User: How can a nanobody grip a surface made largely of loops, where greasy side chains lie among acidic groups and exposed backbone? The target is an SCO family protein from Actinomycetes.

Target: MSPVRALAATCAAALLLAGCGSGGASSAPAPAPSAEAFHGVEPDPVPERPAFVLRTTSGERYDFQAETRGRPTLLYFGYTNCPDECPTAMADISAALRSTPADLRDQVQVVFVTTDPDRDTPQILREWLDKFSTDYVGLVGTQAEVDLAQRNTGLTPAKKGGDVPTLPGRPNEHVHKPGTAPHTHDRPLGYGVGHANVIFAFDTRDRLPVLYPGGVRPADIAADLPLLAQGDAP

Starting nanobody: QVQLVESGGGLVQAGGSLRLSCAASGIRIRFYDMAWYRQDPGKQRALVARIKSDGSTDYDDSVKGRFTISRDNAKNTVHLQMNSLKPEDTAVYYCNARFKVYALDYWGQGTQVTVSS

A model of the two together, with the target as the first chain:
């Protein structure tokens, strides 16, 4: 008993024809995942940690790739006679690390490579870096070795007489005594070294996920340090 | 994935104005030198205007005083205000983002500008 269950539910069939005109809109590509996870420039494709060999300020051979492998690492190319950019970059690194919990901060290696090995002797570079931290690694080498390190990192090598002149009136230029005969060894020409003002940030997977150009704030670097330290994350 | 999407092109009479817009995604334009290039058929792309990450600007001589490049880092957009348009301004205009330190270079697909005489 109970004969007829209505098959009258088919009345919606007439509406199917109106829907096919919108097919193009439903295929709009999904927004790409944000590539802006870091507070700097994110290279695409992501480069690997570069290979180069230099010497520490204590004279030890330093294979950058081997010595920094698996560690969050901040790398900077600069020189001690740089009037503004280099000390600013190093101060920004130091401020970011001071604002970071010790267990994370202690994982981070900071490596500075001179772009002016003619003036930055191991002693001069070590004394300059100690103004920021005794733990920062200073690297020296021949001009050819430093140029290769820059190229292997993806930079055009720094050049003397570049775009960053010595600031007028700075007392840190070599000054000869008035009234003495000129002496080439005692009267070095002041010069700048044109170099990229960029901090290279490597993660624990030996990749370069982010670069920090001039104008990046210490807080931006600090916010990224946990991401750089993620390598064995669950 | 980086995308630069141009808009605001079209047909305009000589003496008229257009405003080109470039919306960026996948990069923070505040770190990049942004530029507009033009391309005529069979020719290389030529710089029209550049605005560097520090806000300084550079213009081709043929557009000085008529075109103004600007950037809005918060909205991730770049604009080219094109005034006193001439028939010789007819071209495809491309948005460009460049980070010279590391040789990163991105291009939009272009927008047509046509100025009738």

Advisor: It has to cover nonpolar patches while leaving polar groups a partner or access to water. All structures and binding effects here are computed, not measured, and may be mistaken. Numbering runs sequentially along each chain, not by an antibody scheme, and each mutant builds on the best design so far.

User: What does Y106D do in the binder's CDR3 loop?

Advisor: It is strongly disfavored by the calculation. Y106 only grazes target D44, yet the mutant has no reliable pose. Repulsion between the new aspartate and D44 is a plausible cause. Y106 stays.

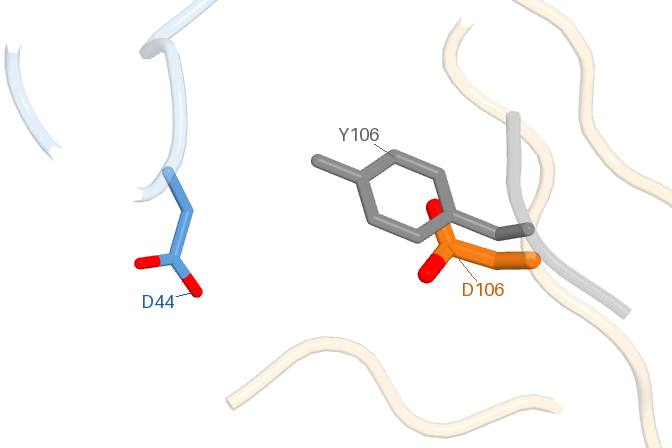
Y106D is shown beside target D44, with the old side chain gray, the new one orange and the target blue. The close-ups each come from a single predicted structure, whose polar contacts are dashed; a bond that most other predictions lack is treated as absent in the text.

User: What about R28G, R30M and F31I together in CDR1?

Advisor: The modelled interface deteriorates sharply. In the starting binder, R28 hydrogen-bonds to the backbone of target E36 and F38, R30 forms a salt bridge with target D220, and F31 lies against target H39, G40, V41, P213 and V216. The mutant cannot be placed with confidence, and no single swap can be blamed.

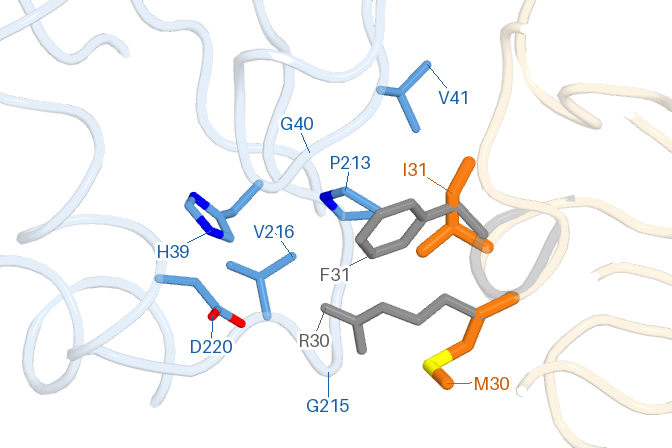
F31I and R30M are overlaid on the earlier pose, near target H39, V41, P213 and D220.

User: And F31D alone?

Advisor: The calculation heavily disfavors it, finding no dependable pose. A small charged group replaces the ring that covers the target patch around V41, P213 and V216. Aspartate probably fills that space poorly and is costly to strip of water.

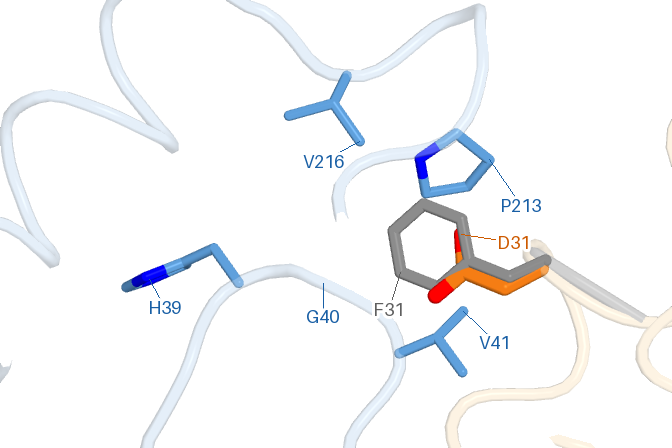
F31D is laid onto the earlier pose among target H39, G40, V41, P213 and V216.

User: How does F99Q in CDR3 fare?

Advisor: It is disfavored. F99 touches target V41, L211 and P213, whereas glutamine keeps only V41. The pose shifts, and binder Y102 loses its contacts with target P47 and G154 and its hydrogen bond to the T153 backbone. The phenyl ring may therefore both cover nonpolar surface and position the rest of its loop.

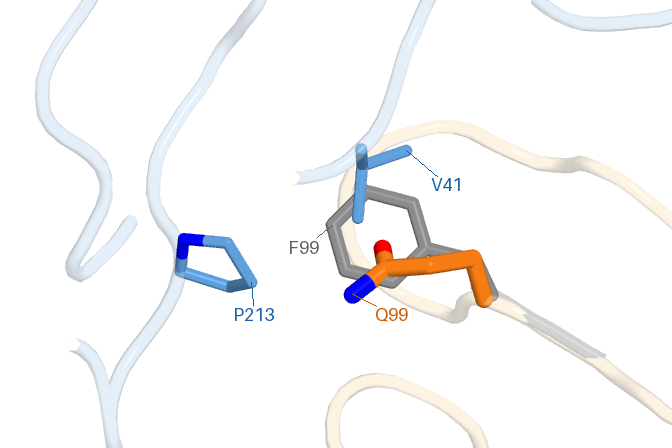
F99Q appears by target V41 and P213, with the old binder laid onto the new pose.

User: Suppose CDR1 takes I27Y, R30N and F31I.

Advisor: That mutant is strongly disfavored and has no trustworthy pose. The swaps touch I27, whose backbone hydrogen-bonds to target E36, and remove both the charge facing target D220 and the ring beside target P213. Their separate effects are unknown, and the starting design remains the best so far.

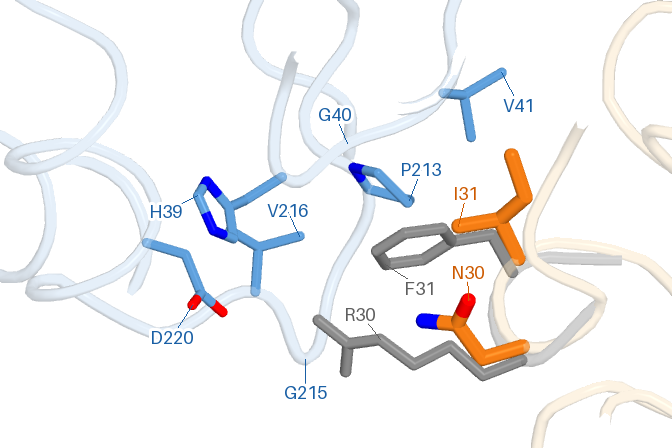
F31I and R30N are superimposed on the earlier pose, with target H39, P213, V216 and D220.

User: What happens with F31Y?

Advisor: The modelled interface improves, and Y31 is carried forward. Tyrosine keeps an aromatic ring against target G40, V41 and P213, though contact with H39 and V216 lapses. Binder V101 trades target V198 for L155, while the bond from I27 to target E36 and the salt bridge from R30 to target D220 drop out. These contacts do not readily explain the gain.

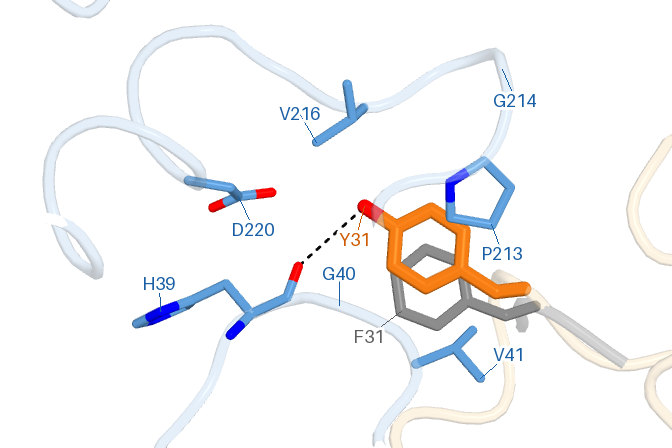
F31Y is shown with target G40, V41, P213, V216 and D220.

User: What of G26P and D33N in CDR1, with S53H in CDR2?

Advisor: The calculation strongly favors the set, making it the best design so far. G26 only brushes target A35 and E36, but P26 forms a backbone-to-backbone hydrogen bond with target S34. H53 reaches target P213, where serine had no lasting contact, and position 33 has no steady partner either way.

The pose shifts too. Binder R28 gains target P33 and a bond to the A37 backbone, R30 meets target R217, and Y31 leaves target V41. Proline may stiffen CDR1 in a useful shape, but no swap can be credited alone.

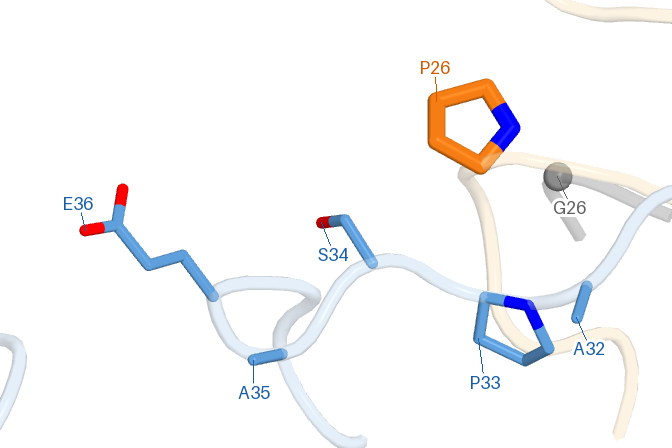
G26P is shown alongside the target stretch from A32 to E36.

User: Does K100G in CDR3 matter?

Advisor: Yes, the modelled interface deteriorates. Neither lysine nor glycine holds a steady target contact, but neighboring V101 loses touch with target F200. Glycine's flexibility may loosen the loop, so even a residue without a partner can count. K100 stays.

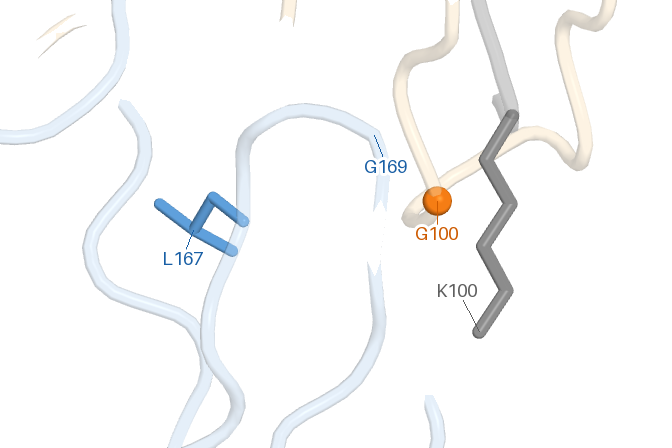
K100G is shown with target L167 and G169.

User: What does R30N do by itself?

Advisor: It is disfavored by a wide margin. In the best design so far, R30 again forms a salt bridge with target D220, and it rests against target R217 despite their like charges. Asparagine keeps neither contact. Binder P26 also loses its bond to target S34, and R28 lets go of target P33 and A37. New contacts elsewhere, including Y31 with target V41, evidently fail to compensate. Arginine's reach and charge probably help anchor CDR1.

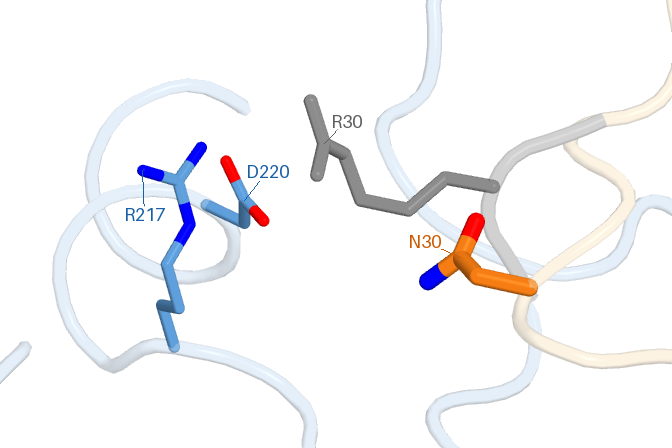
R30N is shown next to target R217 and D220.

User: How about R28Y in CDR1 with V101I and A103G in CDR3?

Advisor: This mutant is favored, and all three swaps are kept. Y28 lies against target P33, A37 and H39 as arginine did, without the hydrogen bonds to the A37 and F38 backbone. The larger I101 retains target L155 and exchanges F200 for V198. Position 103 has no stable contact before or after, while binder I27 gains target E42. A closer nonpolar fit may outweigh the lost bonds, though the contributions cannot be separated.

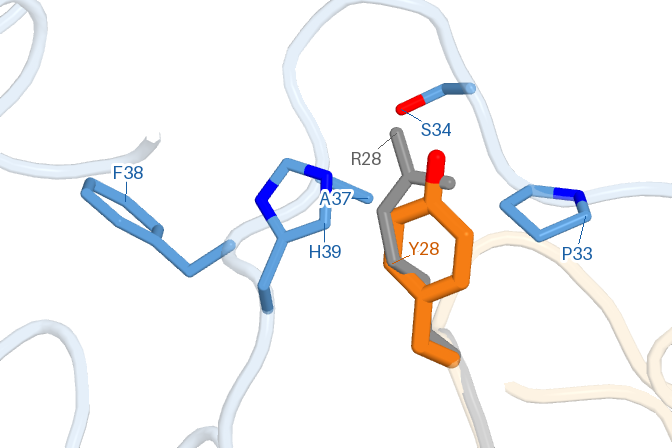
R28Y is shown with target P33, S34, A37, F38 and H39.

User: And I101R?

Advisor: The modelled interface deteriorates greatly, leaving no convincing pose. I101 sits against target L155 and V198, which are both nonpolar. Valine and isoleucine are each accommodated here, so arginine's length and charge are the likely trouble.

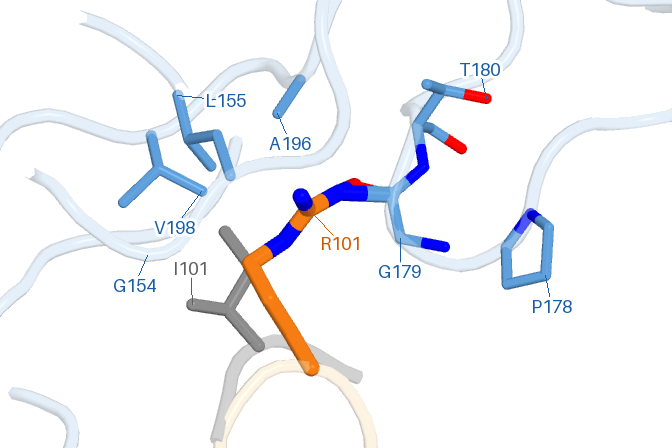
I101R is shown near target G154, L155, A196 and V198.

User: What follows from I27L, Y28L and H53Y?

Advisor: The calculation strongly disfavors them. L27 loses target E42, L28 keeps target H39 but gives up P33 and A37, and Y53 merely skims target P213 and G214. Binder P26 loses its bond to target S34, framework A23 parts from target P31, and Y31 trades target H39 for V41. Together the swaps seem to release the target's proline-rich stretch.

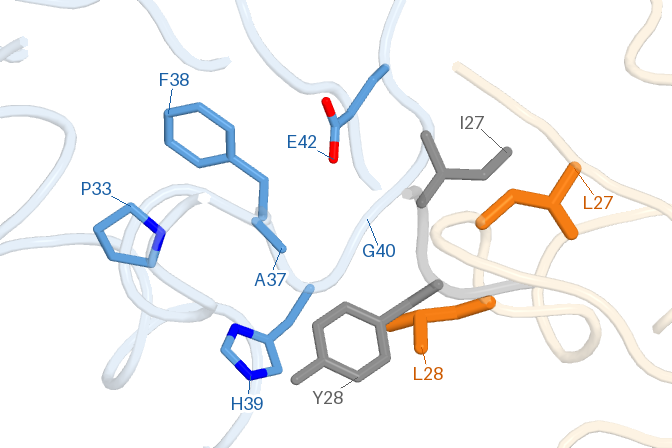
Y28L and I27L are shown with target P33, A37, H39 and E42.

User: What if CDR1 has P26L, I27M and Y28M?

Advisor: The modelled interface suffers a large deterioration. L26 lacks the backbone bond to target S34, M27 loses target E42, and M28 holds only target H39. Binder A23 loses target P31, and both the R30 salt bridge and Y31's packing against target D220 disappear. These flexible side chains may hold the loop's shape less well than the proline, isoleucine and tyrosine they replace.

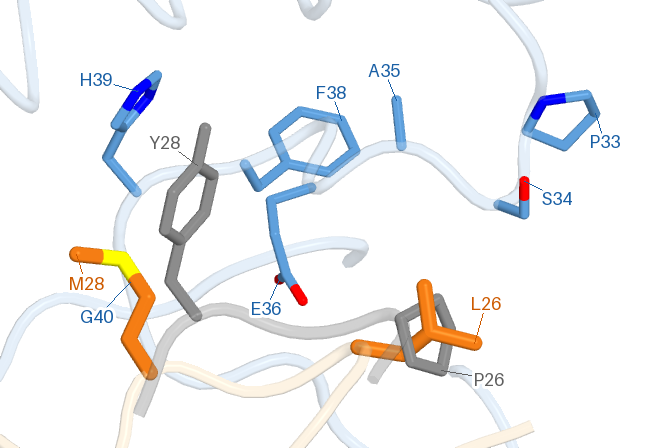
Y28M and P26L are shown beside target P33, S34, E36 and H39.

User: How do Y31Q, Y32F and Y106P turn out?

Advisor: They are heavily disfavored, and the binder's placement becomes uncertain. In the best design so far, Y31 contacts target H39, G40, P213 and V216 and hydrogen-bonds to D220 and the R217 backbone. Y32 touches target V41 and bonds to the E42 backbone, while Y106 lightly meets target E42 and D44. Losing the ring at 31, losing the hydroxyl at 32 or constraining the backbone at 106 could each contribute.

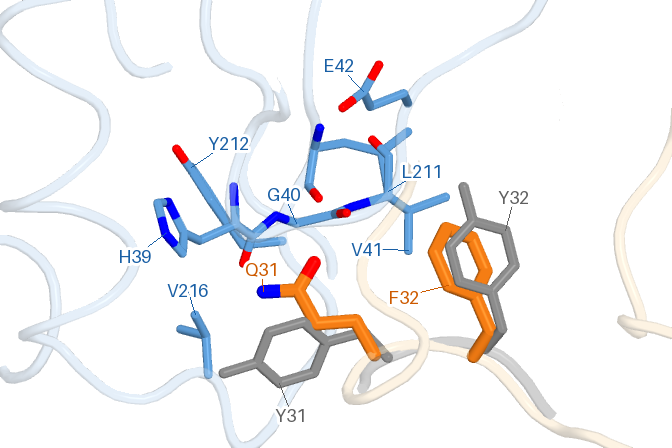
Y31Q and Y32F are overlaid on the earlier pose, near target H39, V41, E42 and V216.

User: What about Y31M, Y102F and Y106F?

Advisor: This set is also strongly disfavored, with no reliable pose. Y102 nestles among target P43, P47, G154, F200, L208 and L211 and hydrogen-bonds to the T153 backbone. Phenylalanine keeps the ring but lacks the hydroxyl, as it does at the peripheral position 106. Methionine removes both features at 31, so the cost cannot be pinned on Y102F.

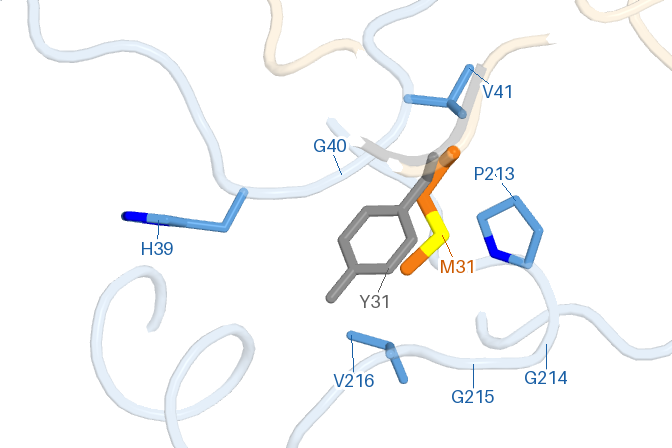
Y31M is shown among target H39, G40, V41, P213 and V216.

User: What does Y32K do in CDR1?

Advisor: The modelled interface deteriorates markedly. Lysine still touches target V41 and replaces the hydrogen bond to the E42 backbone with a salt bridge to that residue. The charge pair looks attractive, but it probably cannot repay the loss of the ring, the backbone bond and some of lysine's surrounding water. Y32 stays.

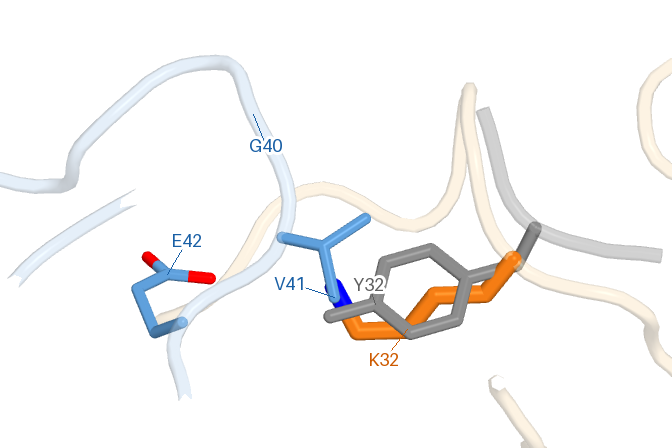
Y32K is shown with target G40, V41 and E42.

User: Which design is best overall, and what does this target want?

Advisor: The best carries G26P, R28Y, F31Y, D33N, S53H, V101I and A103G, and the calculation favors it far above the start.

Final nanobody: QVQLVESGGGLVQAGGSLRLSCAASPIYIRYYNMAWYRQDPGKQRALVARIKHDGSTDYDDSVKGRFTISRDNAKNTVHLQMNSLKPEDTAVYYCNARFKIYGLDYWGQGTQVTVSS

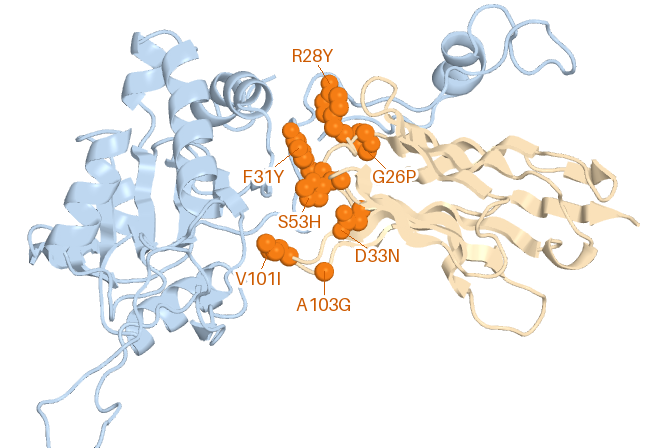
The whole final complex shows the target in pale blue and the binder in pale orange, with side chains changed from the start as orange spheres.

The predictions favor aromatic rings over the target's nonpolar patches, with hydrogen bonds to nearby backbone. In CDR1, that means Y31 by target P213 and D220, Y32 by target V41 and E42, and a long, positive R30 reaching target D220. In CDR3, it means F99 against target V41, L211 and P213, an aliphatic residue at 101 beside target L155, and Y102 in the pocket around target F200, although Y102 is never changed alone.

Binder P26, I27, Y28 and H53 extend the modelled interface, and framework V5, A23, S25 and N76 meet the target's P31 to P33 stretch. Support for those loop residues comes only from grouped swaps.

The predictions argue against aspartate at 31 or 106, arginine at 101, glutamine at 99, glycine at 100 and a short neutral side chain at 30. They also disfavor lysine at 32, even though it makes a new salt bridge.